How does a small protein grip a surface that is both charged and greasy? This site, on an Ogr/Delta-type zinc finger domain-containing protein from Eubacteriales, posed that problem. An arginine-rich helix lay beside strands and loops that mixed polar groups with tyrosine, proline and methionine, and a binder had to accommodate both kinds of chemistry.

Here was the target: MTILKKRKTRAQRSRPFRCPHCGAAMILRPAAEIYRDCQNDRKLYVCHNYPACNTYVAAHPGTNQPMGVPANGDLRNLRIQAHRKFDRIWQTGIMTRENAYRWFADSFGLSLKDAHIGMCSEYRCKELIRLCDEVLARNHRVA

And here was the starting minibinder, 80 residues long: NKEERKYFLSLLKERFKSPSLKKEVKEVNDKKLESFFEKIVNNPNEKIDTEILAELMEKYKKFPEIQQFLEDAYEFLEIF

Predicted structure:
């Protein structure tokens, strides 16, 4: 039996953008539809299943490129926790801020440009927390 | 860049004024939270204190407007 190749449609030529938490489409929407009592002309990419799936990310003005990796509330909180521990490393003087970011990048095989905690997956956030806890403990700094 | 930061700061300033957020802020009546929000909106070039941020996120996890503002402020300040 010969399987016919399907021609790519025009919709398939657009950049598909799927919710990393539930798999639904990420829909570009006015931010005013999400932020209550706000009057603005900004846009967000919002999970089609919002509000049950509370996932969104801002869109760059003018280009409408996503301004990060979409996250639900749990991942957003995990990123904040990871960042708090990471900041302690350079705020307590164990490393300079620049060297802390080099260490972060090196720990994950990233370039410095890609070493952004706000872009981290759940796995990377948990691993970064573990690594930061090791550094802080080794230098007698507790969480 | 400056234009992206200006854009997101204006978004946070508009949300800071929203009646829904103000209702929750009045309800919890916490000067530490109010001072933190004021700092974010009025002094956006200062490094956000991630220890205070994490504390407030946990303390007010049942307050959706406060949670949303804190989450968006972090993402704005980390990325831009």
């Amino acid at each position: 039996m010969t399987i016919l190749k399907k021609r790519k449609t025009r919709a398939q030529r657009s950049r598909p953008f799927r919710c990393p938490h539930c798999g639904a489409a990420m829909i570009l929407r006015p931010a005013a539809e999400i932020y209550r009592d706000c009057q603005n002309d900004r846009k967000l990419y919002v999970c089609h299943n919002y509000p049950a799936c509370n996932t969104y990310v801002a869109a760059h003005p003018g280009t409408n490129q996503p301004m990060g990796v979409p996250a639900n509330g749990d991942l957003r909180n995990l990123r904040i926790q990871a960042h708090r521990k990471f900041d302690r490393i350079w705020q307590t003087g164990i490393m300079t801020r620049e060297n802390a970011y080099r260490w972060f990048a090196d720990s994950f095989g990233l370039s410095l440009k890609d070493a952004h905690i706000g872009m981290c997956s759940e796995y990377r956030c948990k691993e970064l927390i573990r690594l930061c806890d090791e550094v802080l403990a080794r230098n007698h700094r507790v969480a | 860049n400056k234009e992206e930061r200006k854009y997101f700061l204006s978004l946070l300033k508009e949300r800071f004024k929203s009646p829904s957020l103000k209702k929750e802020v009045k309800e919890v009546n916490d000067k530490k939270l109010e001072s933190f929000f004021e700092k974010i909106v009025n002094n956006p070039n200062e490094k956000i204190d991630t220890e205070i941020l994490a504390e407030l996120m946990e303390k007010y996890k049942k307050f959706p407007e406060i949670q949303q503002f804190l989450e968006d402020a972090y993402e704005f300040l980390e990325i831009f």

All the structures and outcomes that follow were computed, with each predicted complex judged at its interface, and none was measured. A script chose the substitutions, always applying them to the best design so far, the incumbent.

## Design 1: Y74H

We began in the binder's fifth helix with Y74H, and predicted binding was greatly improved. Like the tyrosine, histidine lay against target R79, I80 and H83 and hydrogen-bonded to H83. Elsewhere, binder E4 and F8 gained contact with target P61, and binder T50 settled against target D87. Perhaps the smaller ring let the whole binder seat better. This became the incumbent.

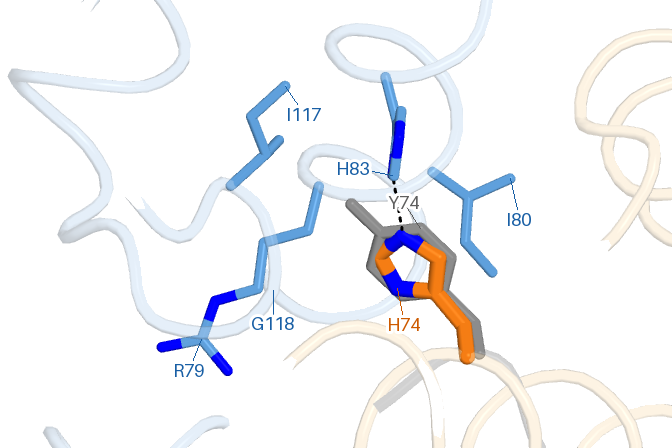
Y74H beside target R79, I80 and H83, with the old side chain gray, the new one orange and target residues blue. These views use one predicted model apiece and draw its polar contacts as dashes; some don't hold up in repeat predictions, and the text doesn't count them.

## Design 2: Y7N

Y7N, in the first helix, came out far behind in the prediction. The tyrosine had rested against target R42 and P61; with asparagine, the binder could not be placed reliably. A short amide probably could not replace the ring's broad surface.

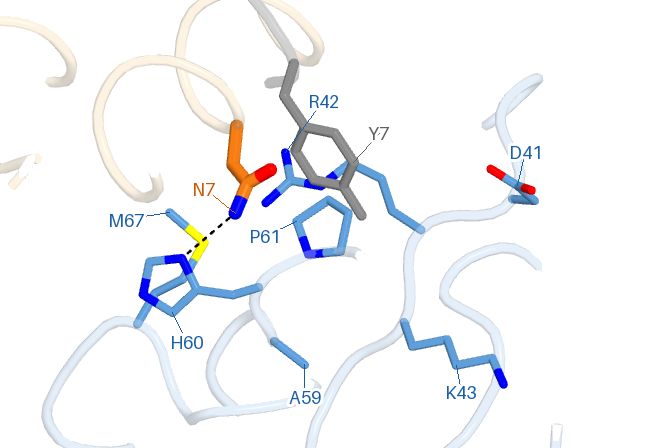
Y7N near target R42, P61 and M67.

## Design 3: S18I

The loop substitution S18I sharply reduced predicted binding. Serine had touched target D37, and the variant had no dependable binding mode. A branched hydrocarbon may have been a poor neighbor for that carboxylate, or may have strained the loop.

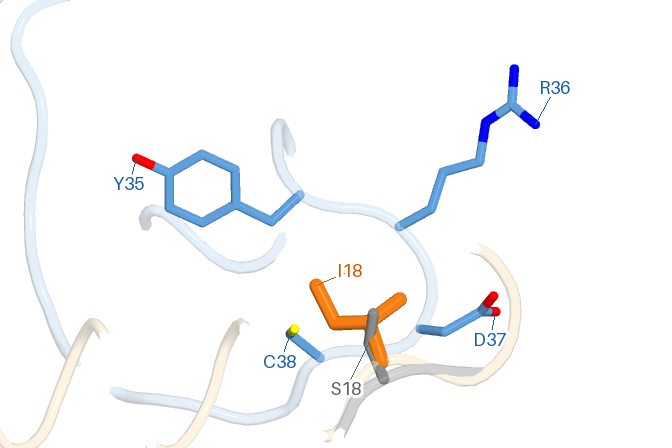
S18I laid onto the earlier design's pose, near target R36, D37 and C38.

## Design 4: E71D

With E71D, in the fifth helix, the design fell far behind in the prediction. Glutamate had lain along target R76 and formed a salt bridge with it, whereas aspartate left the binder's placement uncertain. The charge was the same, so the shorter reach was the likely problem.

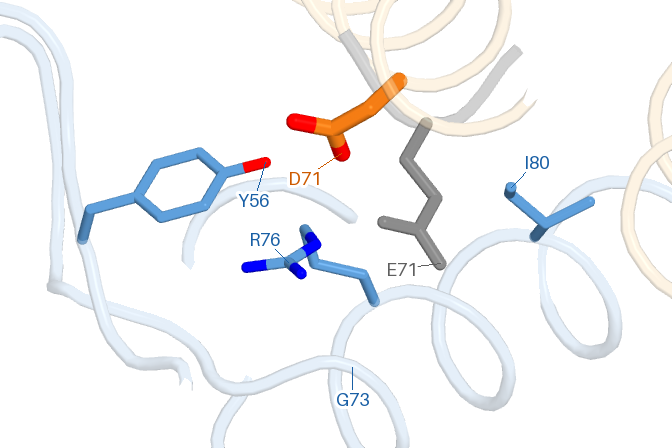
E71D beside target G73, R76 and I80.

## Design 5: Y7F, H74Y, I79M

Next, Y7F in the first helix joined H74Y and I79M in the fifth, and predicted binding was greatly reduced. F7 kept no consistent hold on target R42 or P61. M79 retained target M119 but lost M67, while Y74 kept the histidine's partners. Undoing the first design's substitution probably hurt, though the others may have contributed.

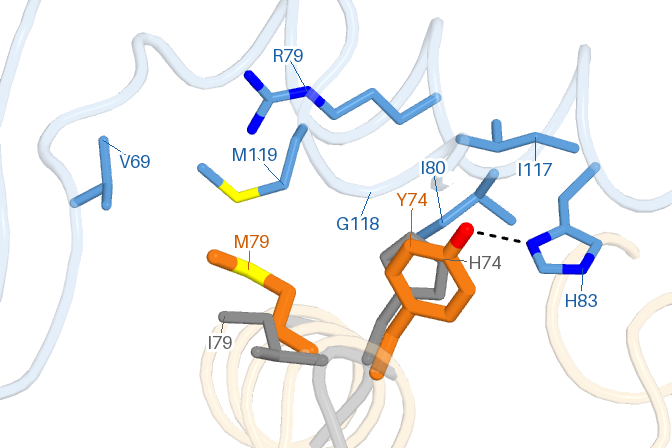
H74Y and I79M near target I80, H83 and M119, with the old binder laid onto the new pose.

## Design 6: F8R, E14A, K47N

F8R and E14A in the first helix, with K47N in a loop, came out behind in the prediction. R8 hydrogen-bonded to the backbone of target M67 but gave up the ring's contacts with A58 and P61. A14 lost the hydrogen bond to target Q39. N47 only grazed target R97, where lysine had paired with D87 and leaned on W90. Any of these losses could have mattered.

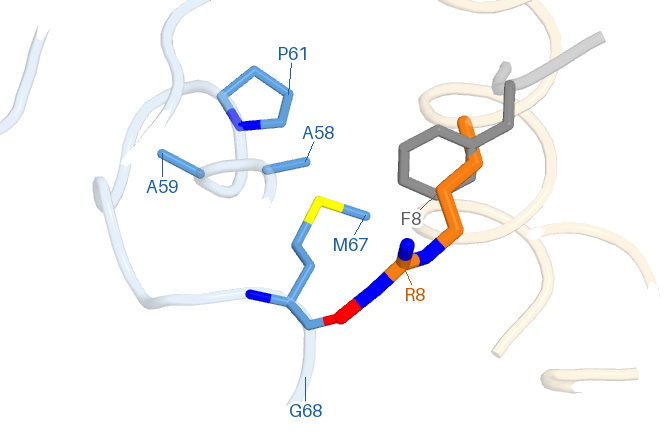
F8R among target A58, P61 and M67.

## Design 7: Y7F, Q68R, H74Y

Combining Y7F with the fifth-helix substitutions Q68R and H74Y reduced predicted binding. Each position kept its partners, R68 staying against target Y35, and Y74 added target G118. Elsewhere, binder E4, F8 and L11 lost contact with target P61, A58 and Y35, respectively. That suggested a less snug first helix, without revealing which substitution was responsible.

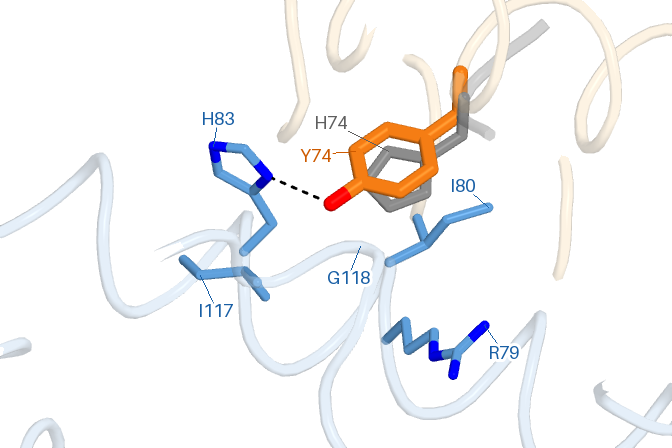
H74Y beside target R79, I80, H83 and G118.

## Design 8: E71Y

Back in the fifth helix, E71Y left predicted binding essentially unchanged. Tyrosine gave up the salt bridge but still lay along target R76, and it hydrogen-bonded to the backbone of target G73. Binder E75 took over the pairing with that arginine, while some first-helix contacts slipped. Position 71 apparently did not need a charge. The incumbent stayed.

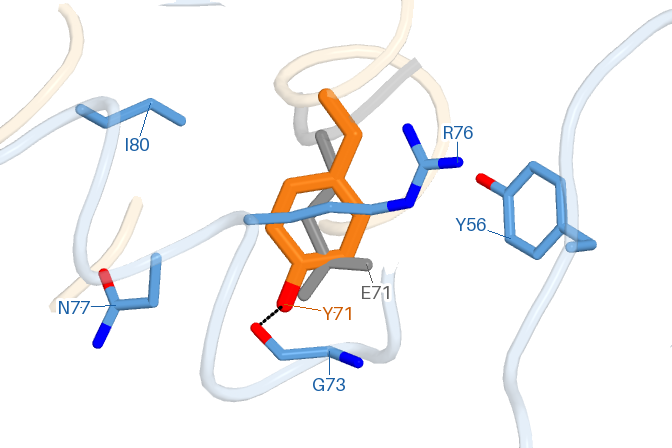
E71Y near target G73, R76 and N77.

## Design 9: T50R, E78T, I79Y

T50R in the fourth helix, together with E78T and I79Y in the fifth, finished far behind in the prediction. T50 had hydrogen-bonded to target D87, E78 had touched target H83, and I79 had met target M67 and M119. No trustworthy complex emerged. An arginine beside target R84 might have brought crowding and repulsion, but it was not tried alone.

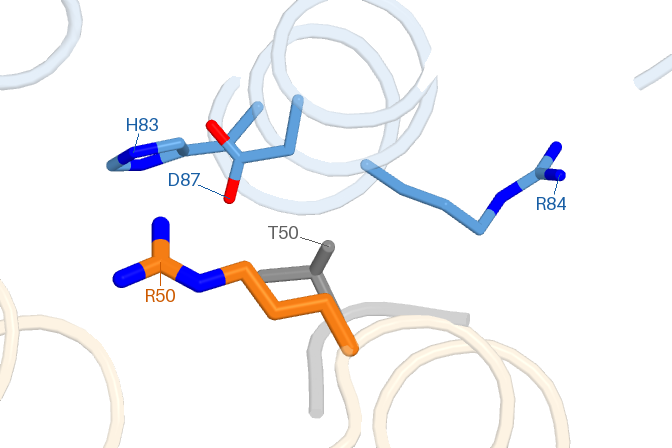
T50R beside target H83, R84 and D87.

## Design 10: A54I

Predicted binding was steeply reduced by A54I, in the fourth helix. Alanine had sat against target R84, and with isoleucine the binder found no convincing position. Where a helix approaches its partner closely, there may be room for little more than a methyl group.

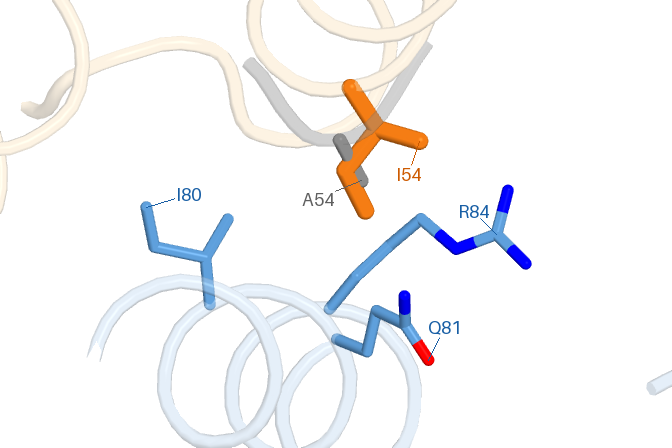
A54I near target I80, Q81 and R84.

## Design 11: Y7F, E14S, H74L

This design paired Y7F and E14S in the first helix with H74L in the fifth, and it trailed far behind in the prediction. The modelled complex was too uncertain to read. Leucine could not reproduce histidine's hydrogen bond to target H83, and serine may have fallen short of target Q39, but the individual effects could not be separated.

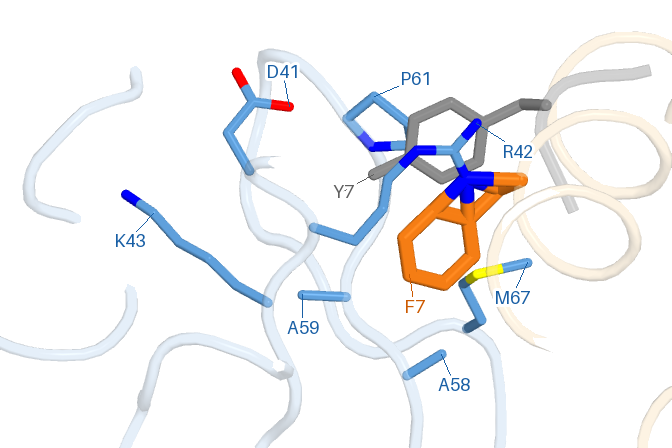
Y7F beside target R42, P61 and M67.

## Design 12: H74F

On its own, H74F greatly reduced predicted binding. Histidine's fit against target R79, I80 and H83 gave way to an unresolved binding mode. Phenylalanine offered a ring without a hydrogen-bonding group, while tyrosine had made the bond and still fared worse than histidine. The position seemed to favor compactness and polarity together.

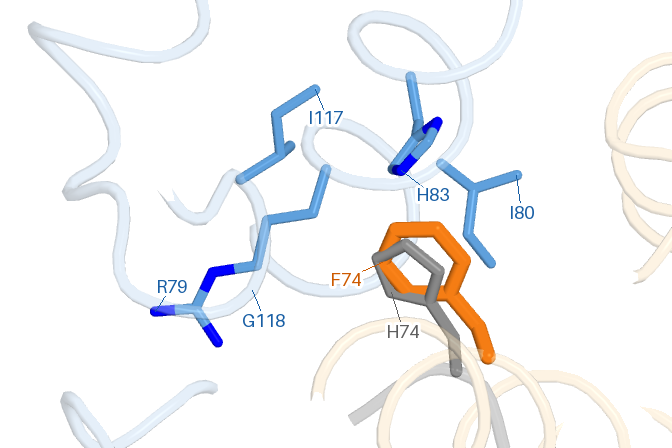
H74F among target R79, I80 and H83.

## Design 13: K47P

K47P, in the loop before the fourth helix, came out far behind in the prediction. Lysine had formed a salt bridge with target D87 and rested against W90; proline made no lasting contact. The binder shifted, and even its E4 lost the hydrogen bond to target H60. The lost charge, a stiffened loop or both could explain this.

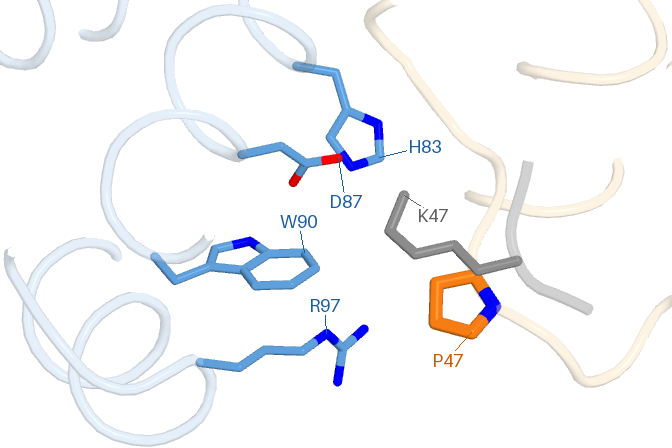
K47P near target D87, W90 and R97.

## Design 14: L11I, E14L, S20H

L11I and E14L in the first helix, plus S20H in the second, strongly reduced predicted binding. The original residues had all engaged one target loop: leucine against Y35, N40 and R42, glutamate hydrogen-bonded to the Q39 backbone, and serine to D37. The variant could not be positioned with confidence, possibly because that polar network was disrupted.

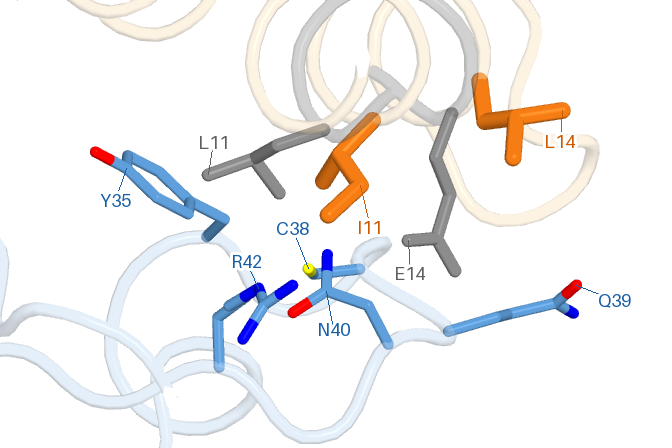
E14L and L11I beside target Y35, Q39, N40 and R42.

## Design 15: Y7F, M57L, E71F

Then came Y7F, M57L and E71F, in the first, fourth and fifth helices, and predicted binding was improved. F7 kept target R42 and P61 and added M67. L57, like the methionine, touched target N77 and I80. F71 traded its salt bridge for a spread across target G73, R76, N77 and I80, while binder E75 again paired with the arginine. Binder Q68 also gained a hydrogen bond to target Y56.

Broader nonpolar contact plausibly outweighed the losses, which included the bond from binder S10 to target R42, although no single substitution could claim the credit. All three were carried forward in the new incumbent.

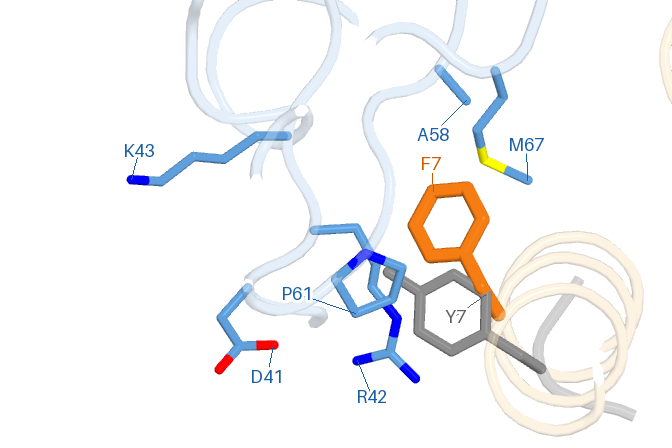
Y7F with target R42, A58, P61 and M67.

## Design 16: R15F

Against this incumbent, R15F in the first helix came out behind in the prediction. Both arginine and phenylalanine lay against target Y35, so the contacts did not explain the difference.

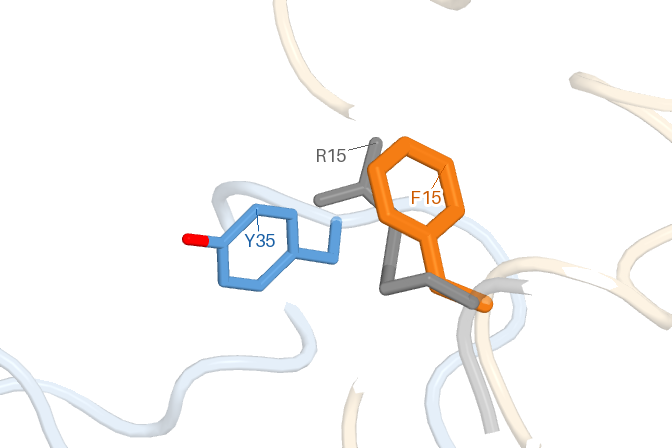
R15F beside target Y35.

## Design 17: E4D

Predicted binding was about the same after E4D, early in the first helix. Aspartate kept the hydrogen bond to target H60 and the contact with M67, though it no longer nestled against the histidine, and binder E14 lost some packing. A shorter acid seemed sufficient here, but the substitution was not carried forward.

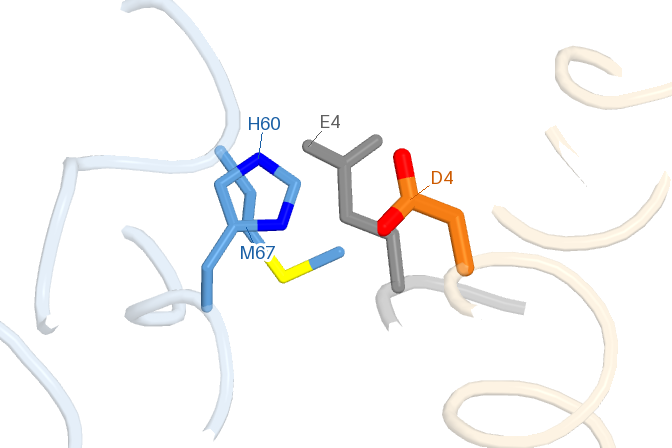
E4D near target H60 and M67.

## Design 18: E14I, A54R, I79Y

E14I, A54R and I79Y, in the first, fourth and fifth helices, greatly reduced predicted binding. No reliable arrangement of the complex was found. Isoleucine could not supply glutamate's hydrogen bonds to target Q39 and N40, arginine brought bulk and like charge to a position facing target R84, and tyrosine enlarged the side chain that had met target M119. Each was a plausible cause.

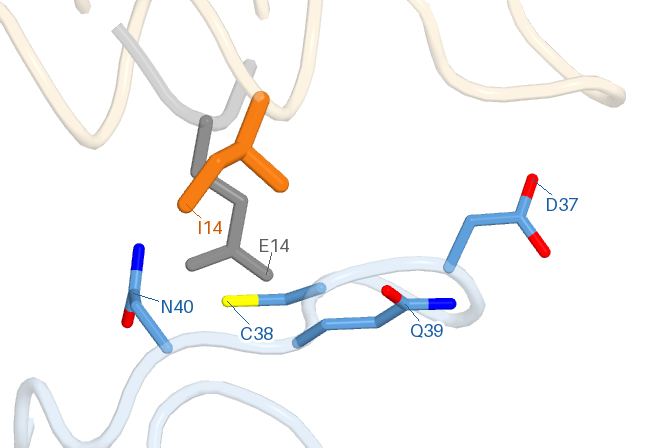
E14I beside target C38, Q39 and N40.

## The best design and its lessons

The best overall was design 15, which carried Y7F, M57L, E71F and Y74H. It came out far ahead of the start in the prediction, with a confidently modelled interface.

Its sequence was: NKEERKFFLSLLKERFKSPSLKKEVKEVNDKKLESFFEKIVNNPNEKIDTEILAELLEKYKKFPEIQQFLFDAHEFLEIF

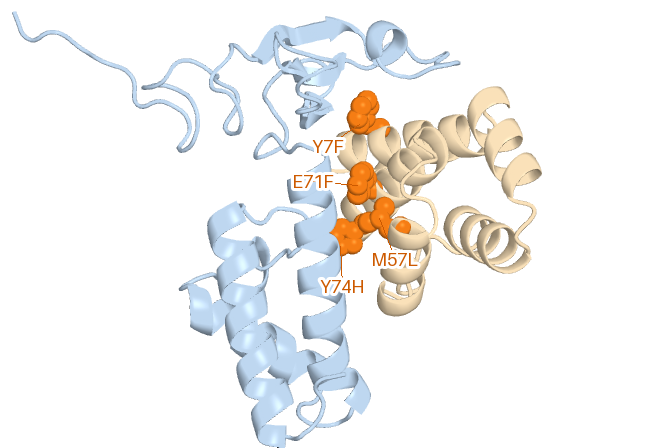
The whole final complex, with the target pale blue, the binder pale orange and the side chains that differ from the start as orange spheres.

So what did this target want? Along its arginine-rich helix, the predictions favored a compact, hydrogen-bonding histidine at binder position 74 and a small residue at 54. Position 71 seemed to need reach, from glutamate or an aromatic ring, with binder E75 supplying the salt bridge when a ring was present. Binder L53 and L57 covered target I80, binder K47 and T50 engaged target D87, and binder E51 paired with target R84 and R88.

Across the target's loops, the favored design used aromatic rings at binder positions 7 and 8, arginine at 15 and serine at 18, and either acid served at 4. Binder E14 and S20 supplied hydrogen bonds, though neither was changed alone.

The predictions argued against isoleucine at 18 or 54, a short polar side chain at 7 or 71, proline at 47, phenylalanine at 15 and a six-membered ring at 74. Added hydrophobic surface appeared to be favored only where there was room for it and nearby polar groups still found partners.